# Reading the interface between a minibinder and Veg protein

The target is Veg protein from Peptoniphilaceae: MDQMALIKNELEENLGKRVIVKANKGRKKYVTKKGILKSVYPSIFSVDVKNGDKLTTSTYTYSDVLTHTVKITILDDGIEFKDAKKYS

The starting binder has 80 residues: NPMSGKQAYDLGKDNAKNFPKKVQKKLAKGIERLAKAKSRKALRRAARRLLRKLKRLAKKYNLDEDDVGNFKKMFYAVMQ

Structure prediction before any mutation:
């Protein structure tokens, strides 16, 4: 099983959990956001992230995780949101 | 596995919520066409048409580059 498939499987197992997303925006600028692991698709996934009072959807590739362009930390705190969706 | 029309519709709806409501209304029919596509060719055509409209709206309403980029990732996944 290749490394991107392993990442996809881990995210699938943790759908609906709270996550911390640290994304490299270029030029050594990093953005850290809290969110909910919303959806897992064959080649991409989405996180609903909180920007102030607004909840927005951010989309990432598994390659983004593999290359460390984005880091996802899964918060295993017993809270899961029912609207999270897995797609094969 | 390429993204299906249903998946593209769901992701498109989610990402469109990042835009102002008047932009969401202008994108609604294009997003709906993704779910109605009956072939890969029809789906790709619907996605390209939607992308062109998104680009025009992004200029007109000075939309956030990150939000536009998120939407474009759905297009790439459809075109695989």
């Amino acid at each position: 099983m290749d490394q991107m498939a392993l990442i996809k499987n881990e995210l699938e197992e943790n759908l609906g959990k709270r996550v911390i997303v640290k994304a490299n925006k270029g030029r050594k600028k990093y953005v850290t956001k809290k969110g909910i692991l919303k959806s897992v698709y064959p080649s991409i996934f989405s996180v609903d992230v909180k920007n102030g009072d607004k909840l927005t959807t951010s989309t990432y590739t598994y390659s983004d995780v593999l290359t460390h362009t984005v880091k996802i930390t899964i918060l295993d705190d017993g809270i899961e949101f029912k609207d999270a969706k897995k797609y094969s | 596995n390429p993204m299906s029309g249903k998946q593209a519709y769901d992701l498109g709806k989610d990402n469109a919520k990042n835009f102002p409501k008047k932009v969401q209304k202008k994108l609604a029919k294009g997003i709906e066409r993704l779910a109605k596509a009956k072939s890969r060719k029809a789906l790709r055509r619907a996605a390209r048409r939607l992308l062109r409209k998104l680009k025009r709206l992004a200029k007109k309403y000075n939309l956030d580059e990150d939000d536009v980029g998120n939407f474009k990732k759905m297009f790439y996944a459809v075109m695989q």

The site centres on a threonine-rich target strand, T56 to T61, and a neighbouring patch formed by Y41, P42, I44 and Y87. Binder helix 1 runs from the patch to the strand, while helix 4 hydrogen-bonds to the strand's backbone. Salt bridges join binder D14, D66 and K73 to target K38, K25 and D64, respectively.

All structures and binding changes here are computed predictions, not experimental observations. Each variant is made from the best design so far, called the reference.

## The aromatic patch and the charged contacts

Problem: A colleague expects N1L, Q7V and D66Y together to weaken binding. Do the predictions agree?

Solution: Yes, predicted binding is weaker. In the reference, binder N1 rests on target P42, Q7 lies against target Y41 and Y87, and D66 pairs with target K25. The variant cannot be placed reliably, so no single edit can be blamed.

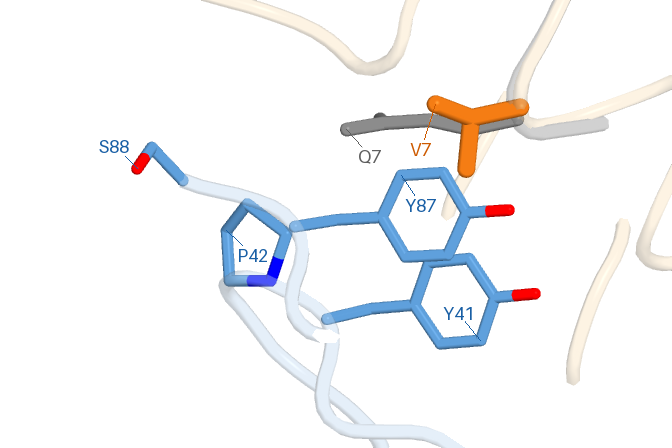
Q7V overlaid on the reference pose, with the old side chain gray, the new one orange, and target Y41, P42, Y87 and S88 blue. The close-ups each come from a single predicted structure, whose polar contacts are dashed; the text follows the consensus of the predictions, so the two can differ.

Problem: Where does Q7E land relative to the reference?

Solution: On par in the model, so Q7 stays. Glutamate keeps the contacts with target Y41 and Y87 and also touches P42. Its glutamine-like shape may matter more here than its charge.

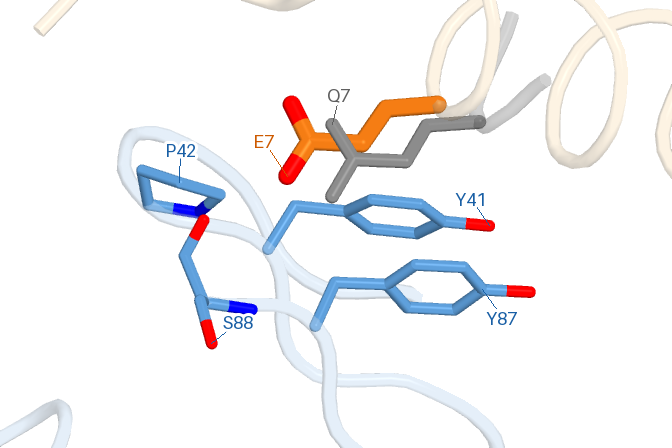
Q7E beside target Y41, P42, Y87 and S88.

## Helix 4 and the target strand

Problem: Does N70I enhance affinity?

Solution: No, predicted affinity is diminished. Binder N70 hydrogen-bonds to the backbone of target T57 and T59 and leans on S58. The variant's pose is uncertain, but an isoleucine side chain cannot make those bonds and may leave the backbone's polar groups unsatisfied.

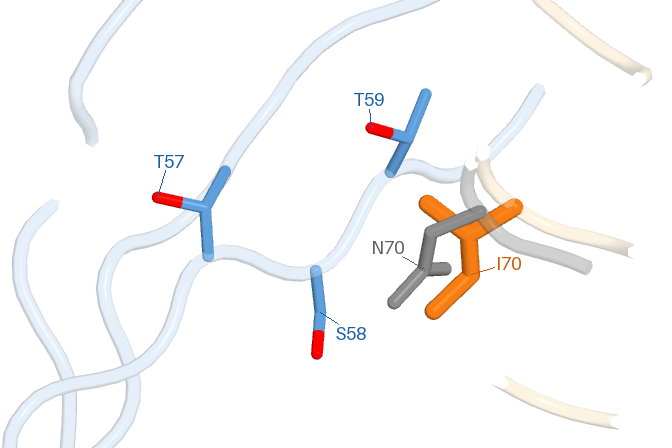
N70I beside target T57, S58 and T59.

Problem: Which binds more strongly, K73Y or the reference?

Solution: The reference, by prediction. Binder K73 bonds to the backbone of target T59 and pairs with target D64. No dependable pose emerges with tyrosine, whose rigid ring may fit poorly where a flexible chain lies.

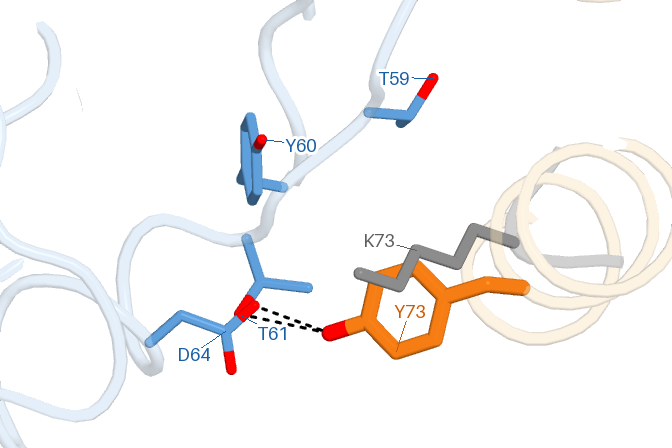
K73Y beside target T59, Y60, T61 and D64.

Problem: Does combining Q7G, D14Y and N70S help or hurt?

Solution: It hurts predicted binding and leaves the pose unresolved. Glycine removes the side chain lying on target Y41 and Y87, tyrosine removes the charge facing target K38, and serine shortens a contact to the strand. This variant cannot separate their effects.

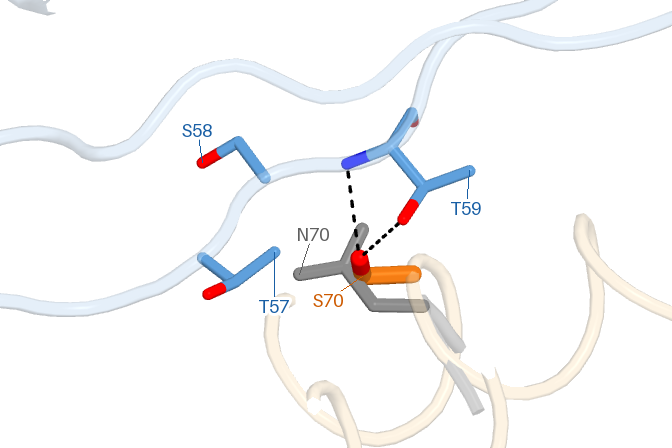
N70S, one of three edits, beside target T57, S58 and T59.

Problem: A colleague thinks N70S alone binds more poorly than the reference. Is that so?

Solution: No, it is predicted to bind far more strongly and becomes the reference. Serine keeps both hydrogen bonds to the backbone of target T57 and T59 and adds one to the T59 side chain. Binder D14 also gains a backbone hydrogen bond to target T57. The shorter side chain plausibly lets both helices settle against the strand.

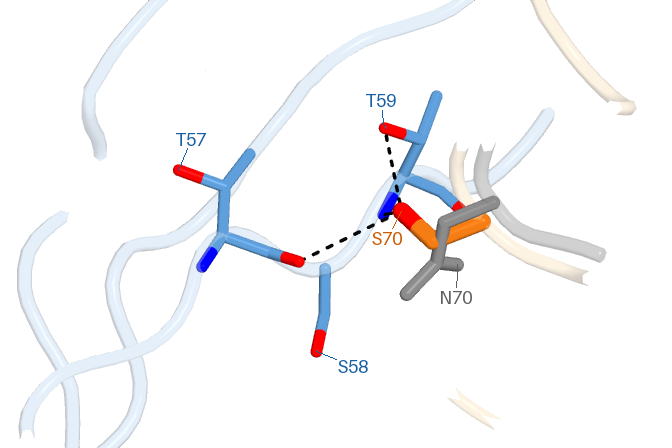
N70S beside target T57, S58 and T59.

## Helix 1 and the surrounding helices

Problem: Where does a variant with D10F, L11P and K73A land?

Solution: Far below the reference in predicted binding, with no trustworthy pose. The edits replace side chains that bond to target Y87, cover target Y41 and I44, and pair with target D64, respectively. Proline may also distort this part of helix 1.

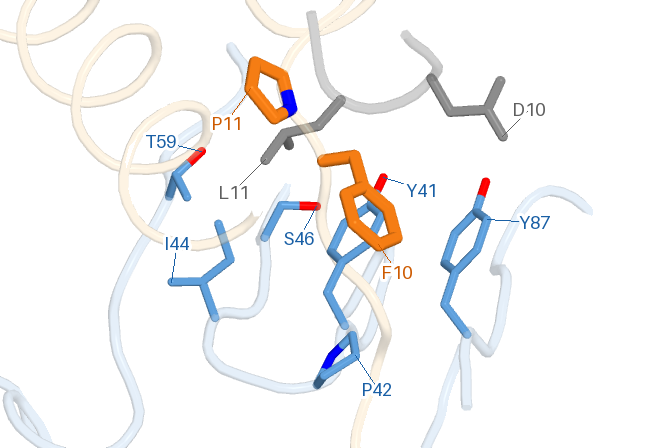
D10F and L11P overlaid on the reference pose, near target Y41, I44, T59 and Y87.

Problem: Do K53L, Y61D and S70N together enhance affinity?

Solution: No, computed affinity falls. Binder positions 53 and 61, in helix 3, make no lasting target contact before or after. Asparagine at 70 gives up the bond to the side chain of target T59, and binder D14 loses its bond to target T57. That reversal is the likely cause, although helix 3 could contribute.

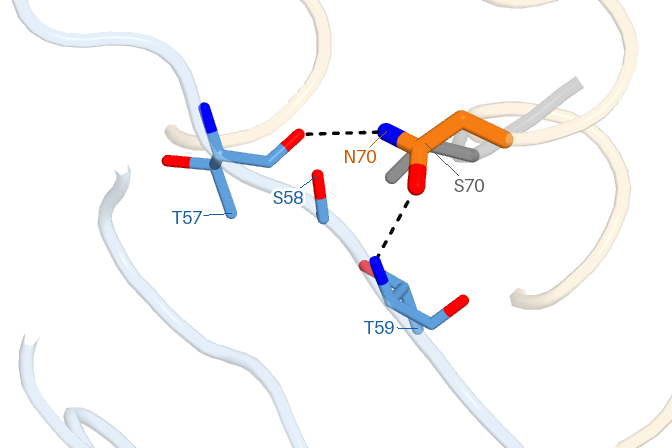
S70N beside target T57, S58 and T59.

Problem: Rank the combination of L11Y, D66W and K73L against the reference: which binds more strongly?

Solution: The reference, by a wide predicted margin. The edits remove the charges paired with target K25 and D64 and put a larger ring where leucine meets target Y41 and I44. Crowding is possible, but without a reliable pose the cause stays open.

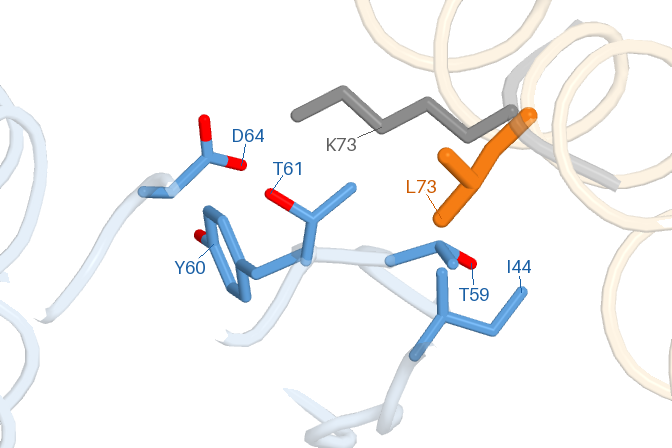
K73L overlaid on the reference pose, near target I44, T59, Y60, T61 and D64.

Problem: Do D14P, N15L and P20S together help or hurt?

Solution: They help in the model, and all three are carried forward. Binder P14 gives up the salt bridge to target K38 but still touches T57. L15 trades a hydrogen bond to target T59 for packing across T57 and T59, while S20, in a loop, makes no steady contact.

Nearby, binder L11 now reaches target T59, and D10 stops packing against target Y87. Binder S70 loses its bonds to the target's T57 backbone and T59 side chain, but gains contact with S58 and a bond from its own backbone to T59. Threonine's methyl groups may suit the more nonpolar surface, though no edit is isolated.

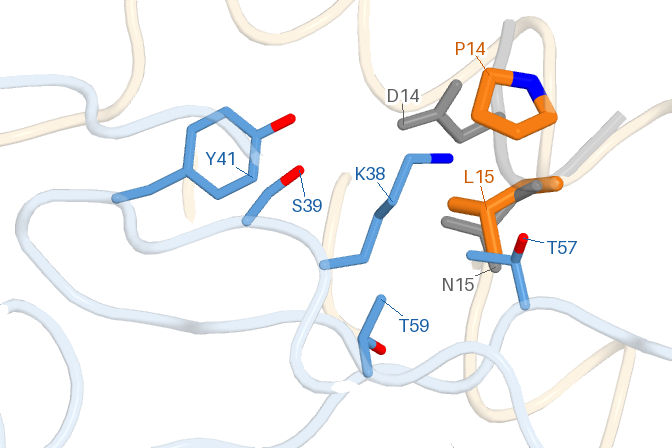
D14P and N15L beside target K38, S39, Y41, T57 and T59.

Problem: A colleague suspects that combining D10P, L11F and L15F weakens binding. Does it?

Solution: Yes, predicted binding drops sharply, and the binder's placement becomes uncertain. Two aromatic rings may be too bulky where leucines fit against target Y41, T57 and T59. Proline also removes the side chain that bonds to target Y87.

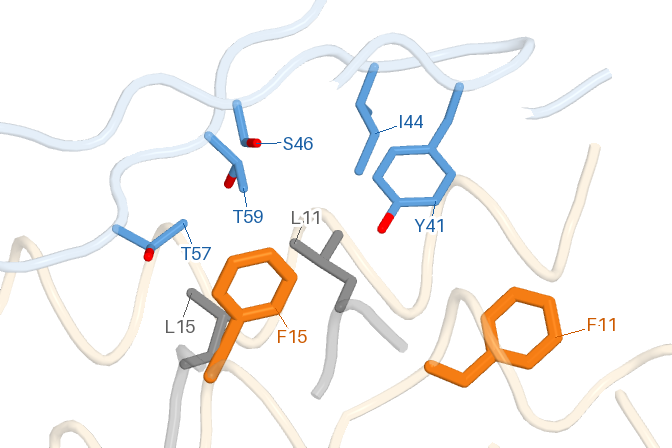
L15F and L11F beside target Y41, I44, S46, T57 and T59.

## The periphery of the interface

Problem: Where does K53R stand against the reference?

Solution: Level with it in the prediction, so K53 stays. Neither residue holds a contact with the target, and the swap preserves the positive charge on helix 3.

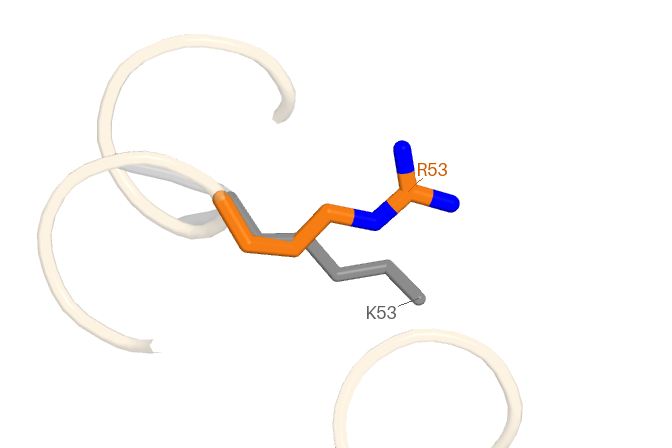
K53R, with no target residue close enough to draw.

Problem: Does a variant with D10M, A35G and M79L show enhanced affinity?

Solution: Yes, modelled affinity improves, making this the reference. Binder M10 only grazes target Y87, where aspartate makes a hydrogen bond, and Q7 loses a bond to the backbone of target S88. Positions 35 in helix 2 and 79 in helix 4 have no persistent target contact either way. The contacts do not explain the gain.

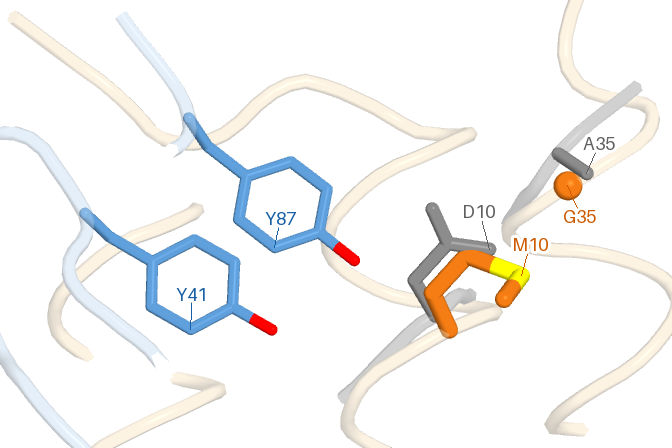
D10M and A35G, shown with target Y41 and Y87.

## Along the strand and out to the loop

Problem: Which binds more strongly, the reference or a variant with L11I, L15M and S70Y?

Solution: The reference is predicted to be far stronger. Binder I11 and M15 keep their positions' partners, and Q7 regains its bond to target S88. Y70 adds packing against target Y60 but loses the side-chain bond to the T59 backbone. Given the earlier variants at 70, tyrosine is a reasonable suspect, though the other edits may share the blame.

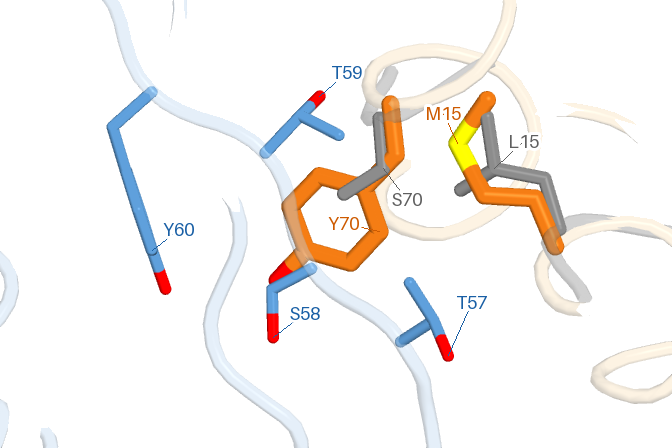
S70Y and L15M beside target T57, S58, T59 and Y60.

Problem: Does K73M help or hurt?

Solution: Neither, as computed, and the reference stands. Methionine exchanges the salt bridge to target D64 for packing against I44, T59, Y60 and T61. Binder Q7 and S70 lose packing against target Y87 and T59, respectively, so gains and losses may cancel.

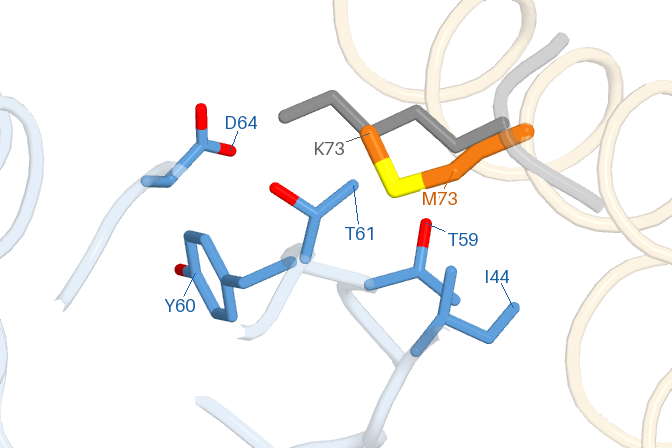
K73M beside target I44, T59, Y60, T61 and D64.

Problem: A colleague believes K73Q binds more poorly than the reference. Would you agree?

Solution: No, predicted binding is comparable, and K73 is retained. Glutamine loses the pairing with target D64 but touches and hydrogen-bonds to T59. The salt bridge appears replaceable when a flexible side chain finds other contacts.

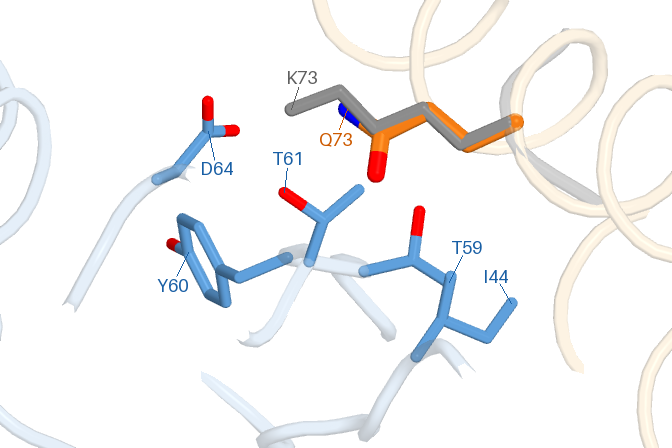
K73Q beside target I44, T59, Y60, T61 and D64.

Problem: Where does N1E land relative to the reference?

Solution: About even in predicted binding, so it is not adopted. Both residues rest against target P42, suggesting that the binder's opening loop tolerates the added charge.

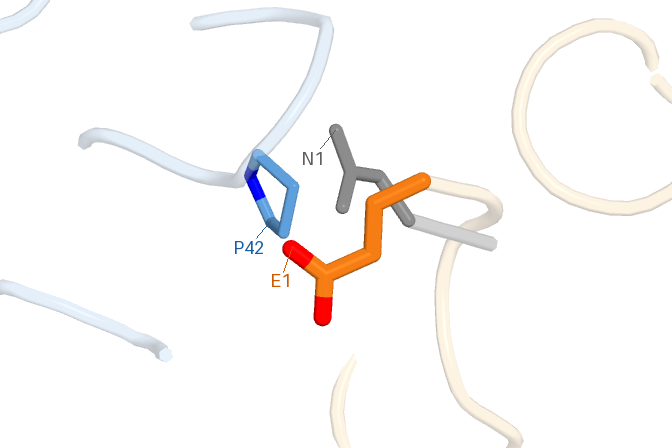
N1E beside target P42.

## What the target wants

The best design carries D10M, D14P, N15L, P20S, A35G, N70S and M79L, and is predicted to bind far better than the start, with a confidently modelled interface.

Its sequence is: NPMSGKQAYMLGKPLAKNFSKKVQKKLAKGIERLGKAKSRKALRRAARRLLRKLKRLAKKYNLDEDDVGSFKKMFYAVLQ

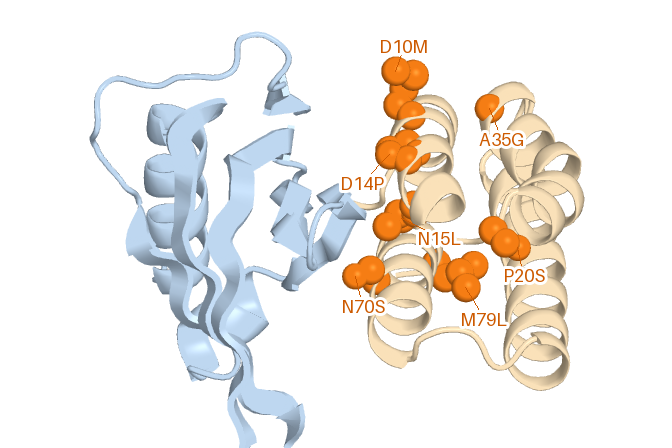
The final complex, with the target pale blue, the binder pale orange, and side chains that differ from the start as orange spheres.

The predictions most clearly favor a small hydrogen-bonding side chain at binder position 70, where serine meets the target strand. They also favor nonpolar packing from L11, P14 and L15 across target Y41, T57 and T59, although that evidence comes from combined edits.

Binder M3 and A77 cover target I44, N18 bonds to the backbone of target T57, and D66 pairs with target K25, but none of these is tested alone. Position 7 accepts glutamine or glutamate against the target's tyrosines, and position 73 accepts flexible lysine, methionine or glutamine.

The predictions argue against isoleucine at 70 and tyrosine at 73. More tentatively, because the edits come in groups, they disfavor aromatic rings at 11, 15, 66 and 70, and proline at 10 or 11.